The target is a bacterial HTH arsR-type domain-containing protein.

Target sequence: MRDLLAITKALGDENRLRALGLLEGRELCLCQIIEVLALAPSTVSRHMAILHQARLVESRKQGRWAYFRLADVDSRAGKASKTDAPPAEAGPALALVLASLKSSTQGKTDQKQLKQVLKLEPEELCRQQSCRSGCA

Starting binder sequence: GEAIIAEILARLDGMSPGQKERFLQRIEEYFGYDEYDSEEEPDLALQIFIDNPHFDYYVERFLEQEAAAQN

In silico complex, binder last:
Amino acid sequence: MRDLLAITKALGDENRLRALGLLEGRELCLCQIIEVLALAPSTVSRHMAILHQARLVESRKQGRWAYFRLADVDSRAGKASKTDAPPAEAGPALALVLASLKSSTQGKTDQKQLKQVLKLEPEELCRQQSCRSGCA
Amino acid sequence: GEAIIAEILARLDGMSPGQKERFLQRIEEYFGYDEYDSEEEPDLALQIFIDNPHFDYYVERFLEQEAAAQN
């Protein structure tokens, strides 16, 4: 019950649903997600923390970069010893979200925007995002 | 919590204690800690932020503003 409550809470925001859609079949850094969602870095960080807490996404760090991917719901947590295997509800929840976004105008628009964002250098995206609200 | 704050402070070696205190206050305002339902959410959100170059650029901007305030 607690796991399901965390999932339903995490799904109760349009921007978090959009973030999940961006991660279908891929791994993204924070700045790529920020660019598509067009929200402040702290706001997107909050959204990703909520999704991670619900175990709908996973993160890894490489150098100065955090990367995000959808939780590996098909794994039986067999890749490593783990206590953070996604809850049983995560797979059905992600499938519902992804199917809904595929038929939506917002989901289609986000995928088009993501294609353009993936052509850009992540460092430059991050620098520009840090400057938008007050840089010279 | 205290663990994420310690990690942030360790990254700010070149700041005076007063600058570190002002920086931490600004971070707390920027993240709006009272908007979260759980104590772990703000720590994780902050960890996500500092694990990207956004943190480095945020530090640079803070230091520029500190230098301008002295002039």

All structures and binding effects described here are computed predictions, not measurements.

Q: Were the binder to carry Ala45 to Tyr, how would it fare against the template (the best design so far, here the starting binder)?

A: Likely far worse. Ala45, in the binder's third helix, rests against target Ser45. With tyrosine the complex cannot be modelled reliably, probably because a large ring does not fit where a methyl group sat.

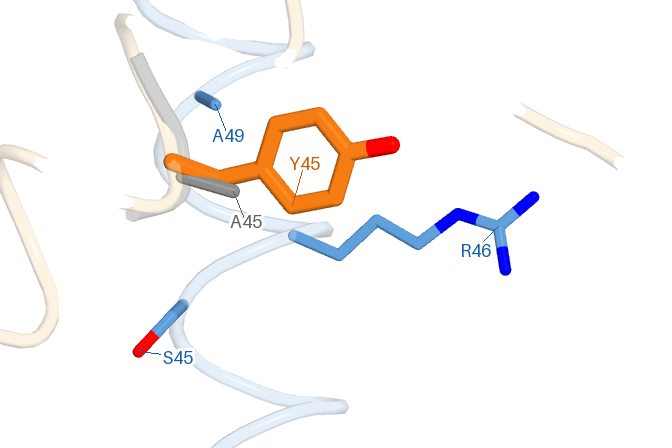
Ala45 to Tyr near target Ser45, Arg46 and Ala49, with the old side chain gray, the new one orange and target residues blue. The close-ups each come from a single predicted structure, whose polar contacts are dashed; only those that persist from model to model count as bonds in the text.

Q: Good or bad for binding: Tyr30 to Phe, Glu40 to Gln, Glu41 to Gln and Arg61 to Phe together?

A: Predicted to be neither. In the binder's second helix, Phe30 keeps target Ser42 and adds Ser133; in the fourth, Phe61 spreads from target Cys131 to Ser130 and Cys135. In the third, position 40 loses its hydrogen bond to target Gln53, and position 41 its salt bridge to target Lys9. Gains and losses may cancel.

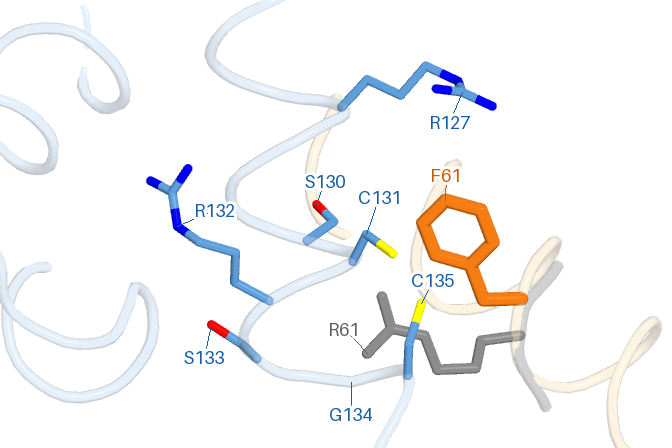
Arg61 to Phe beside target Ser130, Cys131 and Cys135.

Q: Is the Phe31 to Asp variant better, worse or the same as the template?

A: Far worse, by prediction. Phe31, in the second helix, lies against target Ser42, and the variant finds no dependable placement. Aspartate likely removes useful nonpolar surface and puts a charge where it is costly to bury.

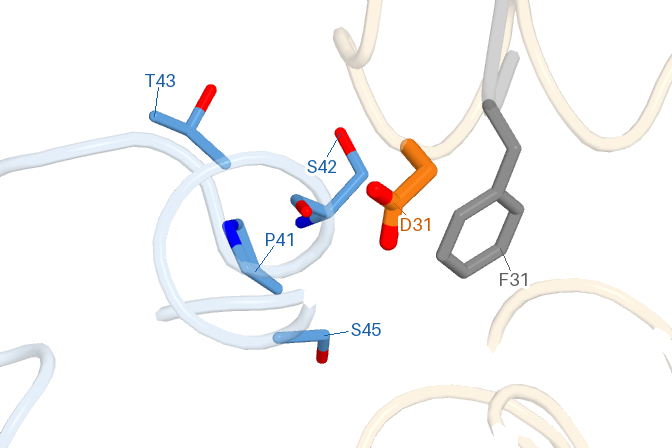
Phe31 to Asp, overlaid on the template's pose, near target Pro41, Ser42 and Ser45.

Q: Which label fits Tyr36 to Phe, Glu41 to Phe, Asp51 to Leu and Arg61 to Lys: beneficial, detrimental or neutral?

A: Strongly detrimental in the prediction, with no trustworthy complex. Loop residue Tyr36 leans on target Arg46. Glu41 and Asp51, in the third helix, form salt bridges with target Lys9 and Lys61, which nonpolar replacements cannot make. That is a plausible cost, though no edit is isolated.

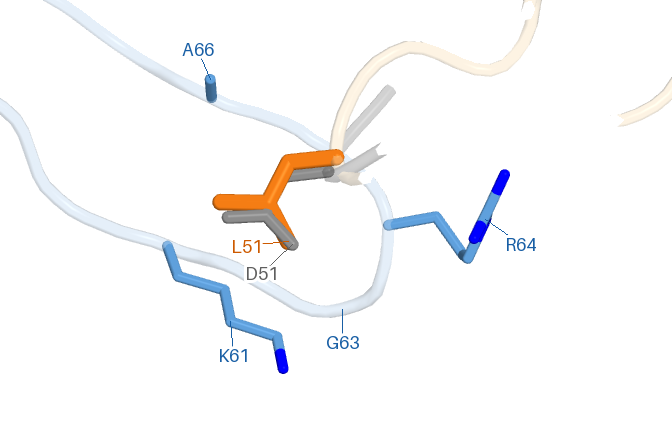
Asp51 to Leu near target Lys61, Arg64 and Ala66.

Q: How would a binder carrying Ile48 to Thr fare against the template?

A: Likely far worse. Ile48, in the third helix, nestles among target Leu30, Ser45, Met48, Ala49 and Phe68, a mostly hydrophobic pocket. Threonine is smaller and brings a hydroxyl, which may explain why the binding arrangement becomes uncertain.

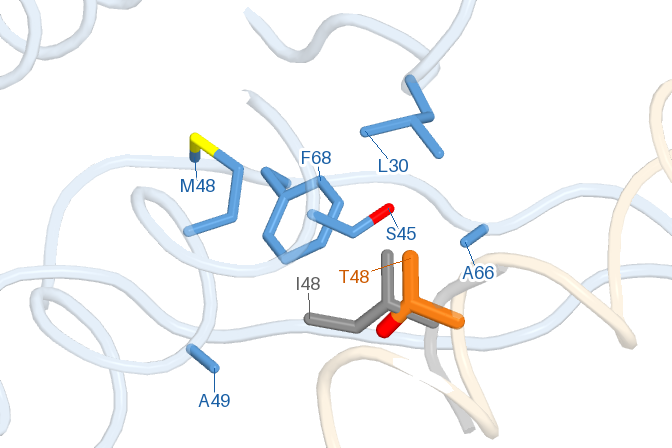
Ile48 to Thr among target Leu30, Met48, Ala49 and Phe68.

Q: Good or bad for binding: Leu44 to Tyr, Ile48 to Arg, Phe49 to Lys and Arg61 to Ser?

A: Predicted to be very bad, with no convincing fit. In the third helix, Leu44 meets target Ala49 and His52, while Phe49 covers target Pro41. Charges at 48 and 49 probably suit these nonpolar surfaces poorly, but the blame cannot be apportioned.

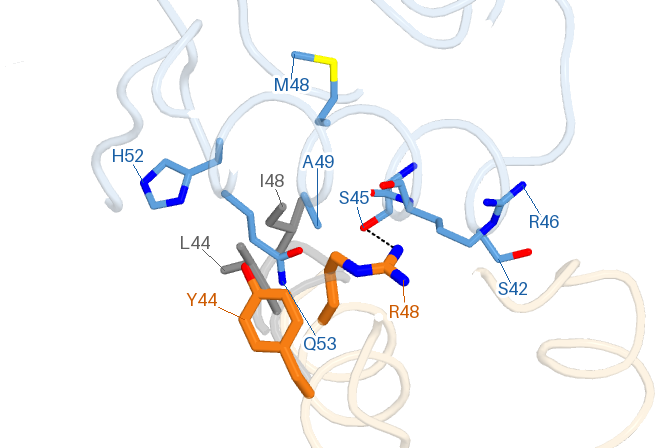
Ile48 to Arg and Leu44 to Tyr near target Met48, Ala49 and His52.

Q: Is the variant with Glu40 to Phe, Ala45 to Gly, Ile48 to Thr and Phe49 to Ile better, worse or the same?

A: Far worse, as computed, and without a reliable placement. Threonine in the target's Leu30 pocket already had that effect alone. Glycine may also loosen the third helix, but this variant cannot show it.

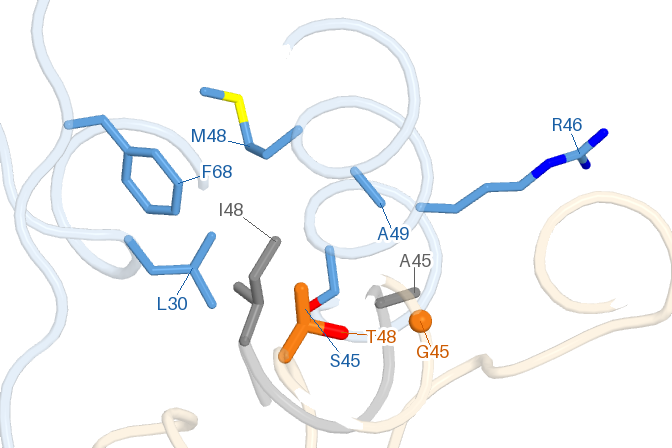
Ile48 to Thr and Ala45 to Gly, overlaid on the template's pose, near target Leu30, Ser45 and Phe68.

Q: Beneficial, detrimental or neutral: Ile48 to Val?

A: Predicted to be detrimental, though less so than threonine. Valine stays hydrophobic but is one carbon shorter than isoleucine, and the complex is again uncertain. The pocket around target Met48 and Phe68 seems to need filling as well as nonpolar character.

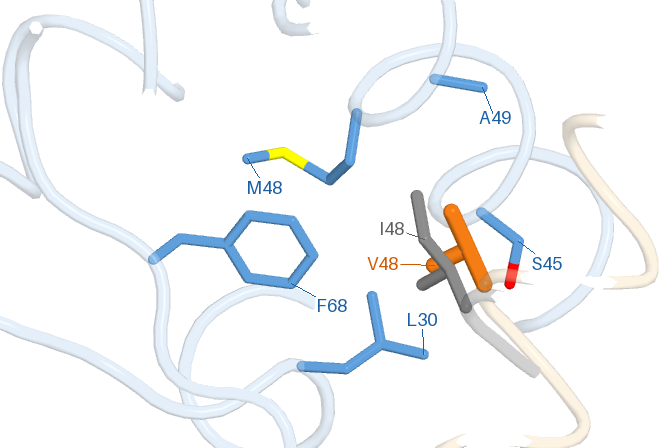
Ile48 to Val among target Leu30, Met48 and Phe68.

Q: Were the binder to carry Asp51 to Ile, Pro53 to Val, His54 to Leu and Arg61 to Gln, how would it fare?

A: Likely far worse, with no credible complex. Pro53 begins the fourth helix against target Arg64, Trp65 and Cys126, and His54 hydrogen-bonds to target Gln129. Losing that bond, proline's rigidity or Asp51's salt bridge could each contribute.

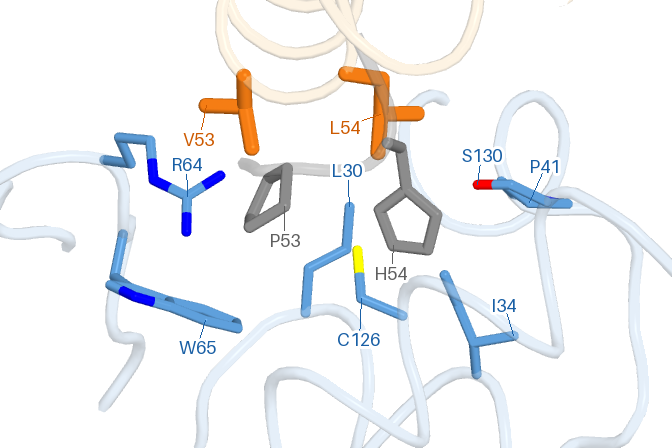
His54 to Leu and Pro53 to Val, overlaid on the template's pose, near target Arg64, Trp65 and Cys126.

Q: Good or bad for binding: Glu29 to Asp, Asp34 to Glu, Asn52 to Ser and His54 to Asn?

A: Neither, the prediction says. Binder positions 29 and 34 make no lasting contact, and loop residue Ser52 only grazes target Leu30, where asparagine rested. Asn54 gives up histidine's contacts with target Cys31, Ile34 and Pro41, but keeps the Gln129 hydrogen bond and adds others to Cys126 and Ser130, perhaps compensating.

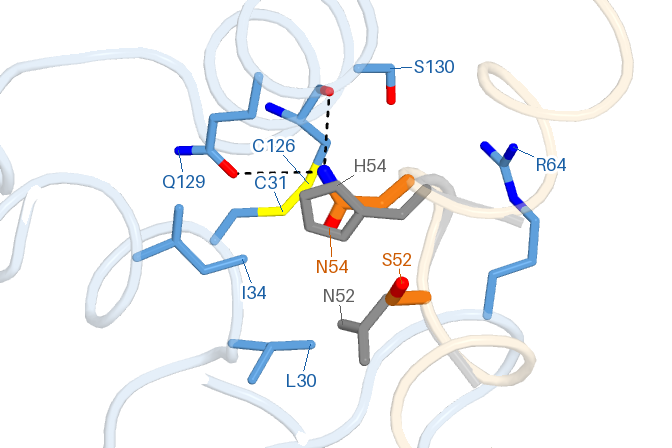
His54 to Asn and Asn52 to Ser near target Leu30, Cys126, Gln129 and Ser130.

Q: Is the Leu44 to Tyr variant better, worse or the same as the template?

A: Predicted to be far worse. Leucine's seat against target Ala49 and His52 gives way to an ill-defined complex. Tyrosine may be too bulky and polar for it.

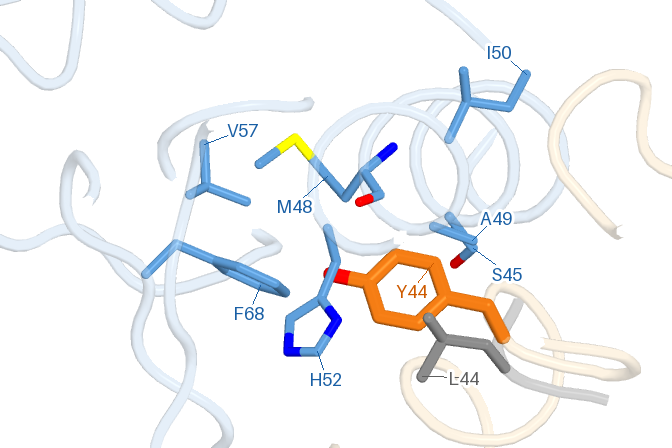
Leu44 to Tyr, overlaid on the template's pose, near target Ala49 and His52.

Q: Which label fits Tyr30 to Thr: beneficial, detrimental or neutral?

A: Neutral, as modelled. The ring's contact with target Ser42 disappears, and a hydrogen bond involving the backbone forms with target Arg46. An aromatic ring appears dispensable here.

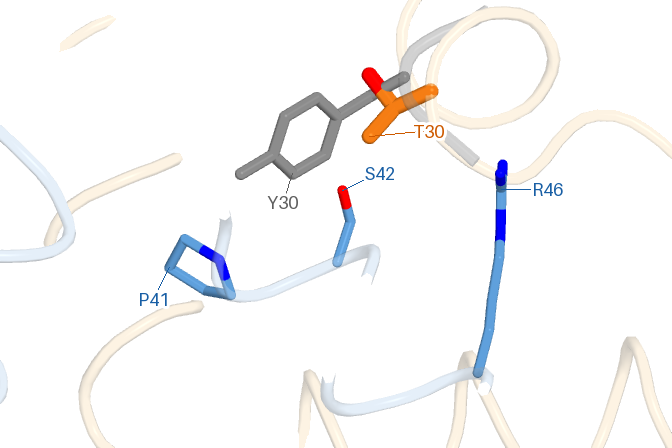
Tyr30 to Thr near target Pro41, Ser42 and Arg46.

Q: How would a binder carrying Arg11 to Met, Phe31 to Leu, Tyr36 to Ile and Arg61 to Ile fare?

A: Likely worse, and its placement is doubtful. Arg11, in the first helix, makes no regular target contact. The rings at 31 and 36 meet target Ser42 and Arg46, and smaller side chains may cover them less well, though neither edit is tested alone.

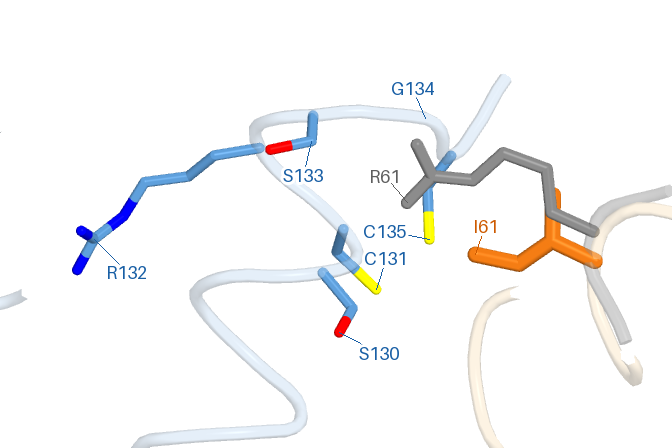
Arg61 to Ile near target Ser130, Cys131 and Cys135.

Q: Good or bad for binding: Ile27 to Leu, Gly32 to Asn, Asp34 to Glu and His54 to Asn?

A: Predicted to be very good, and this variant becomes the template. Position 27, in the second helix, and loop positions 32 and 34 hold no lasting target contact before or after. Asn54 retains target Cys126 and Gln129. Nearby acids rearrange: binder Glu40 gains a salt bridge to target Arg46 and touches Ile50, while binder Glu41 loses target Lys9.

The edits at 34 and 54 appeared earlier in a neutral variant, so 27 or 32 may help by shaping the helix and loop. The contacts do not settle it.

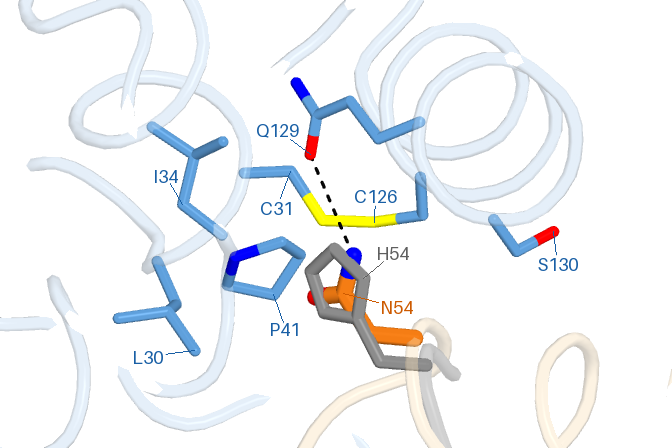
His54 to Asn near target Cys126, Gln129 and Ser130.

Q: Is the Leu44 to Lys variant better, worse or the same as the new template?

A: Far worse, by prediction, with no secure fit. Lysine brings a charge to leucine's place against target Ala49 and His52. Taken with the tyrosine result, this suggests a need for a compact nonpolar side chain.

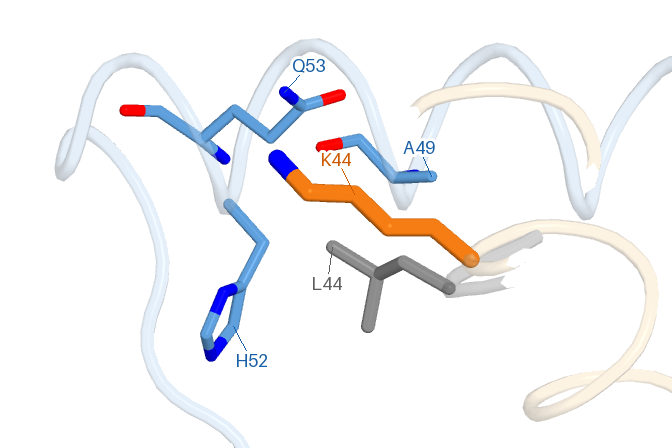
Leu44 to Lys, overlaid on the template's pose, near target Ala49, His52 and Gln53.

Q: Beneficial, detrimental or neutral: Glu35 to Lys, Glu39 to Gln, Leu44 to Phe and Ile48 to Ser?

A: Expected to be strongly detrimental, with no reliable complex. In the template, loop residue Glu35 hydrogen-bonds to target Arg46, and Glu39 forms a salt bridge with target Lys9. The variant removes acids beside these basic residues and alters hydrophobic positions 44 and 48. Any of these could hurt.

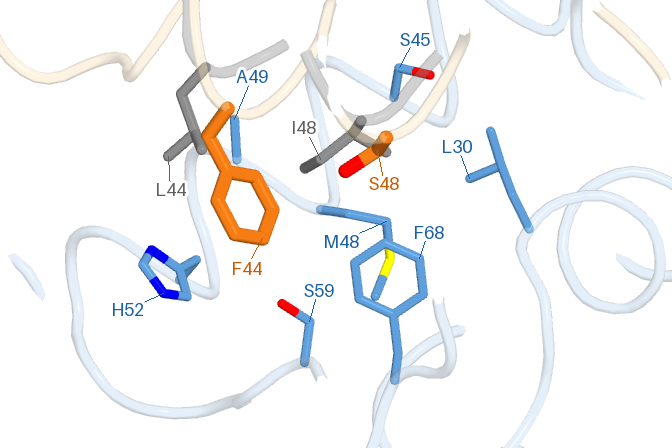
Leu44 to Phe and Ile48 to Ser near target Leu30, Ala49, His52 and Phe68.

Q: Were the binder to carry Pro42 to Leu, how would it fare against the template?

A: Likely better, and the edit joins the template. Neither residue at this third-helix position stays in touch with the target. However, neighboring Glu41 now forms salt bridges with target Lys9 and Arg46 and meets Ile50, taking over Arg46 and Ile50 from binder Glu40. Removing proline may let the helix settle and aim Glu41 better.

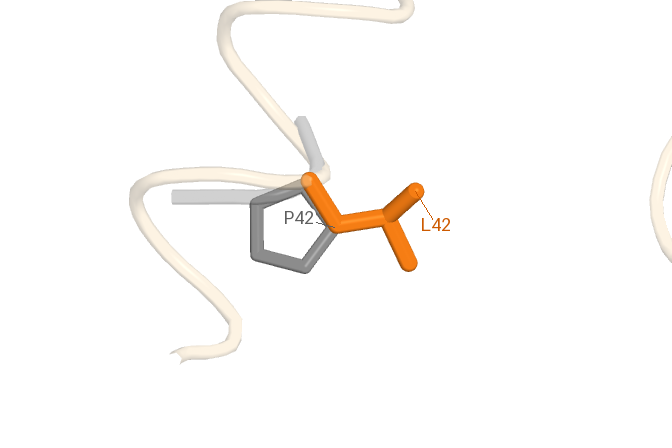
Pro42 to Leu, with no target residue near enough to draw.

Q: Good or bad for binding: Gln65 to Ile?

A: Predicted to be neither, so the template stands. In the fourth helix, glutamine brushes target Cys135 and isoleucine brushes target Gly134. Such marginal contact probably matters little.

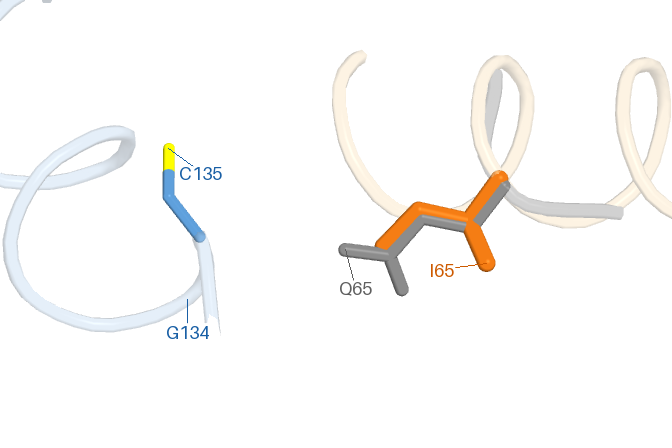
Gln65 to Ile near target Gly134 and Cys135.

The best design overall carries Ile27 to Leu, Gly32 to Asn, Asp34 to Glu, Pro42 to Leu and His54 to Asn. It has a confidently modelled interface and is predicted to bind far better than the starting binder.

Its sequence: GEAIIAEILARLDGMSPGQKERFLQRLEEYFNYEEYDSEEELDLALQIFIDNPNFDYYVERFLEQEAAAQN

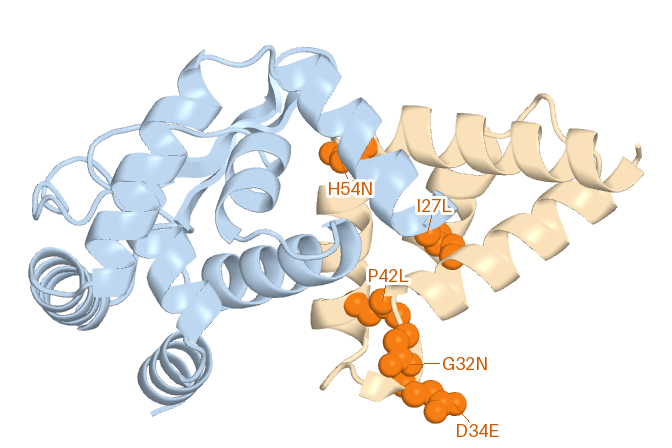
The final complex, with the target pale blue, the binder pale orange and side chains that differ from the start as orange spheres.

For this target, the predictions favor a close-fitting nonpolar face on the binder's third helix: isoleucine at 48 in the pocket of target Leu30, Met48 and Phe68, leucine at 44 against target Ala49 and His52, and a small residue at 45. They also favor keeping Phe31 against target Ser42. They argue against shrinking 48, putting tyrosine at 44 or 45, and introducing charge at 31 or 44.

Around this core, the modelled interface pairs binder acids with target bases: Asp37 and Glu41 with Lys9, Glu41 with Arg46, Asp51 with Lys61, and Asp56 with Arg64. Binder Phe49 covers target Pro41, while Pro53, Asn54 and Tyr57 gather around target Cys126, though none of these is tested alone. Binder positions 30 and 65 appear tolerant. Residues that never grip the target can matter too, as the predicted preference for leucine over proline at 42 shows.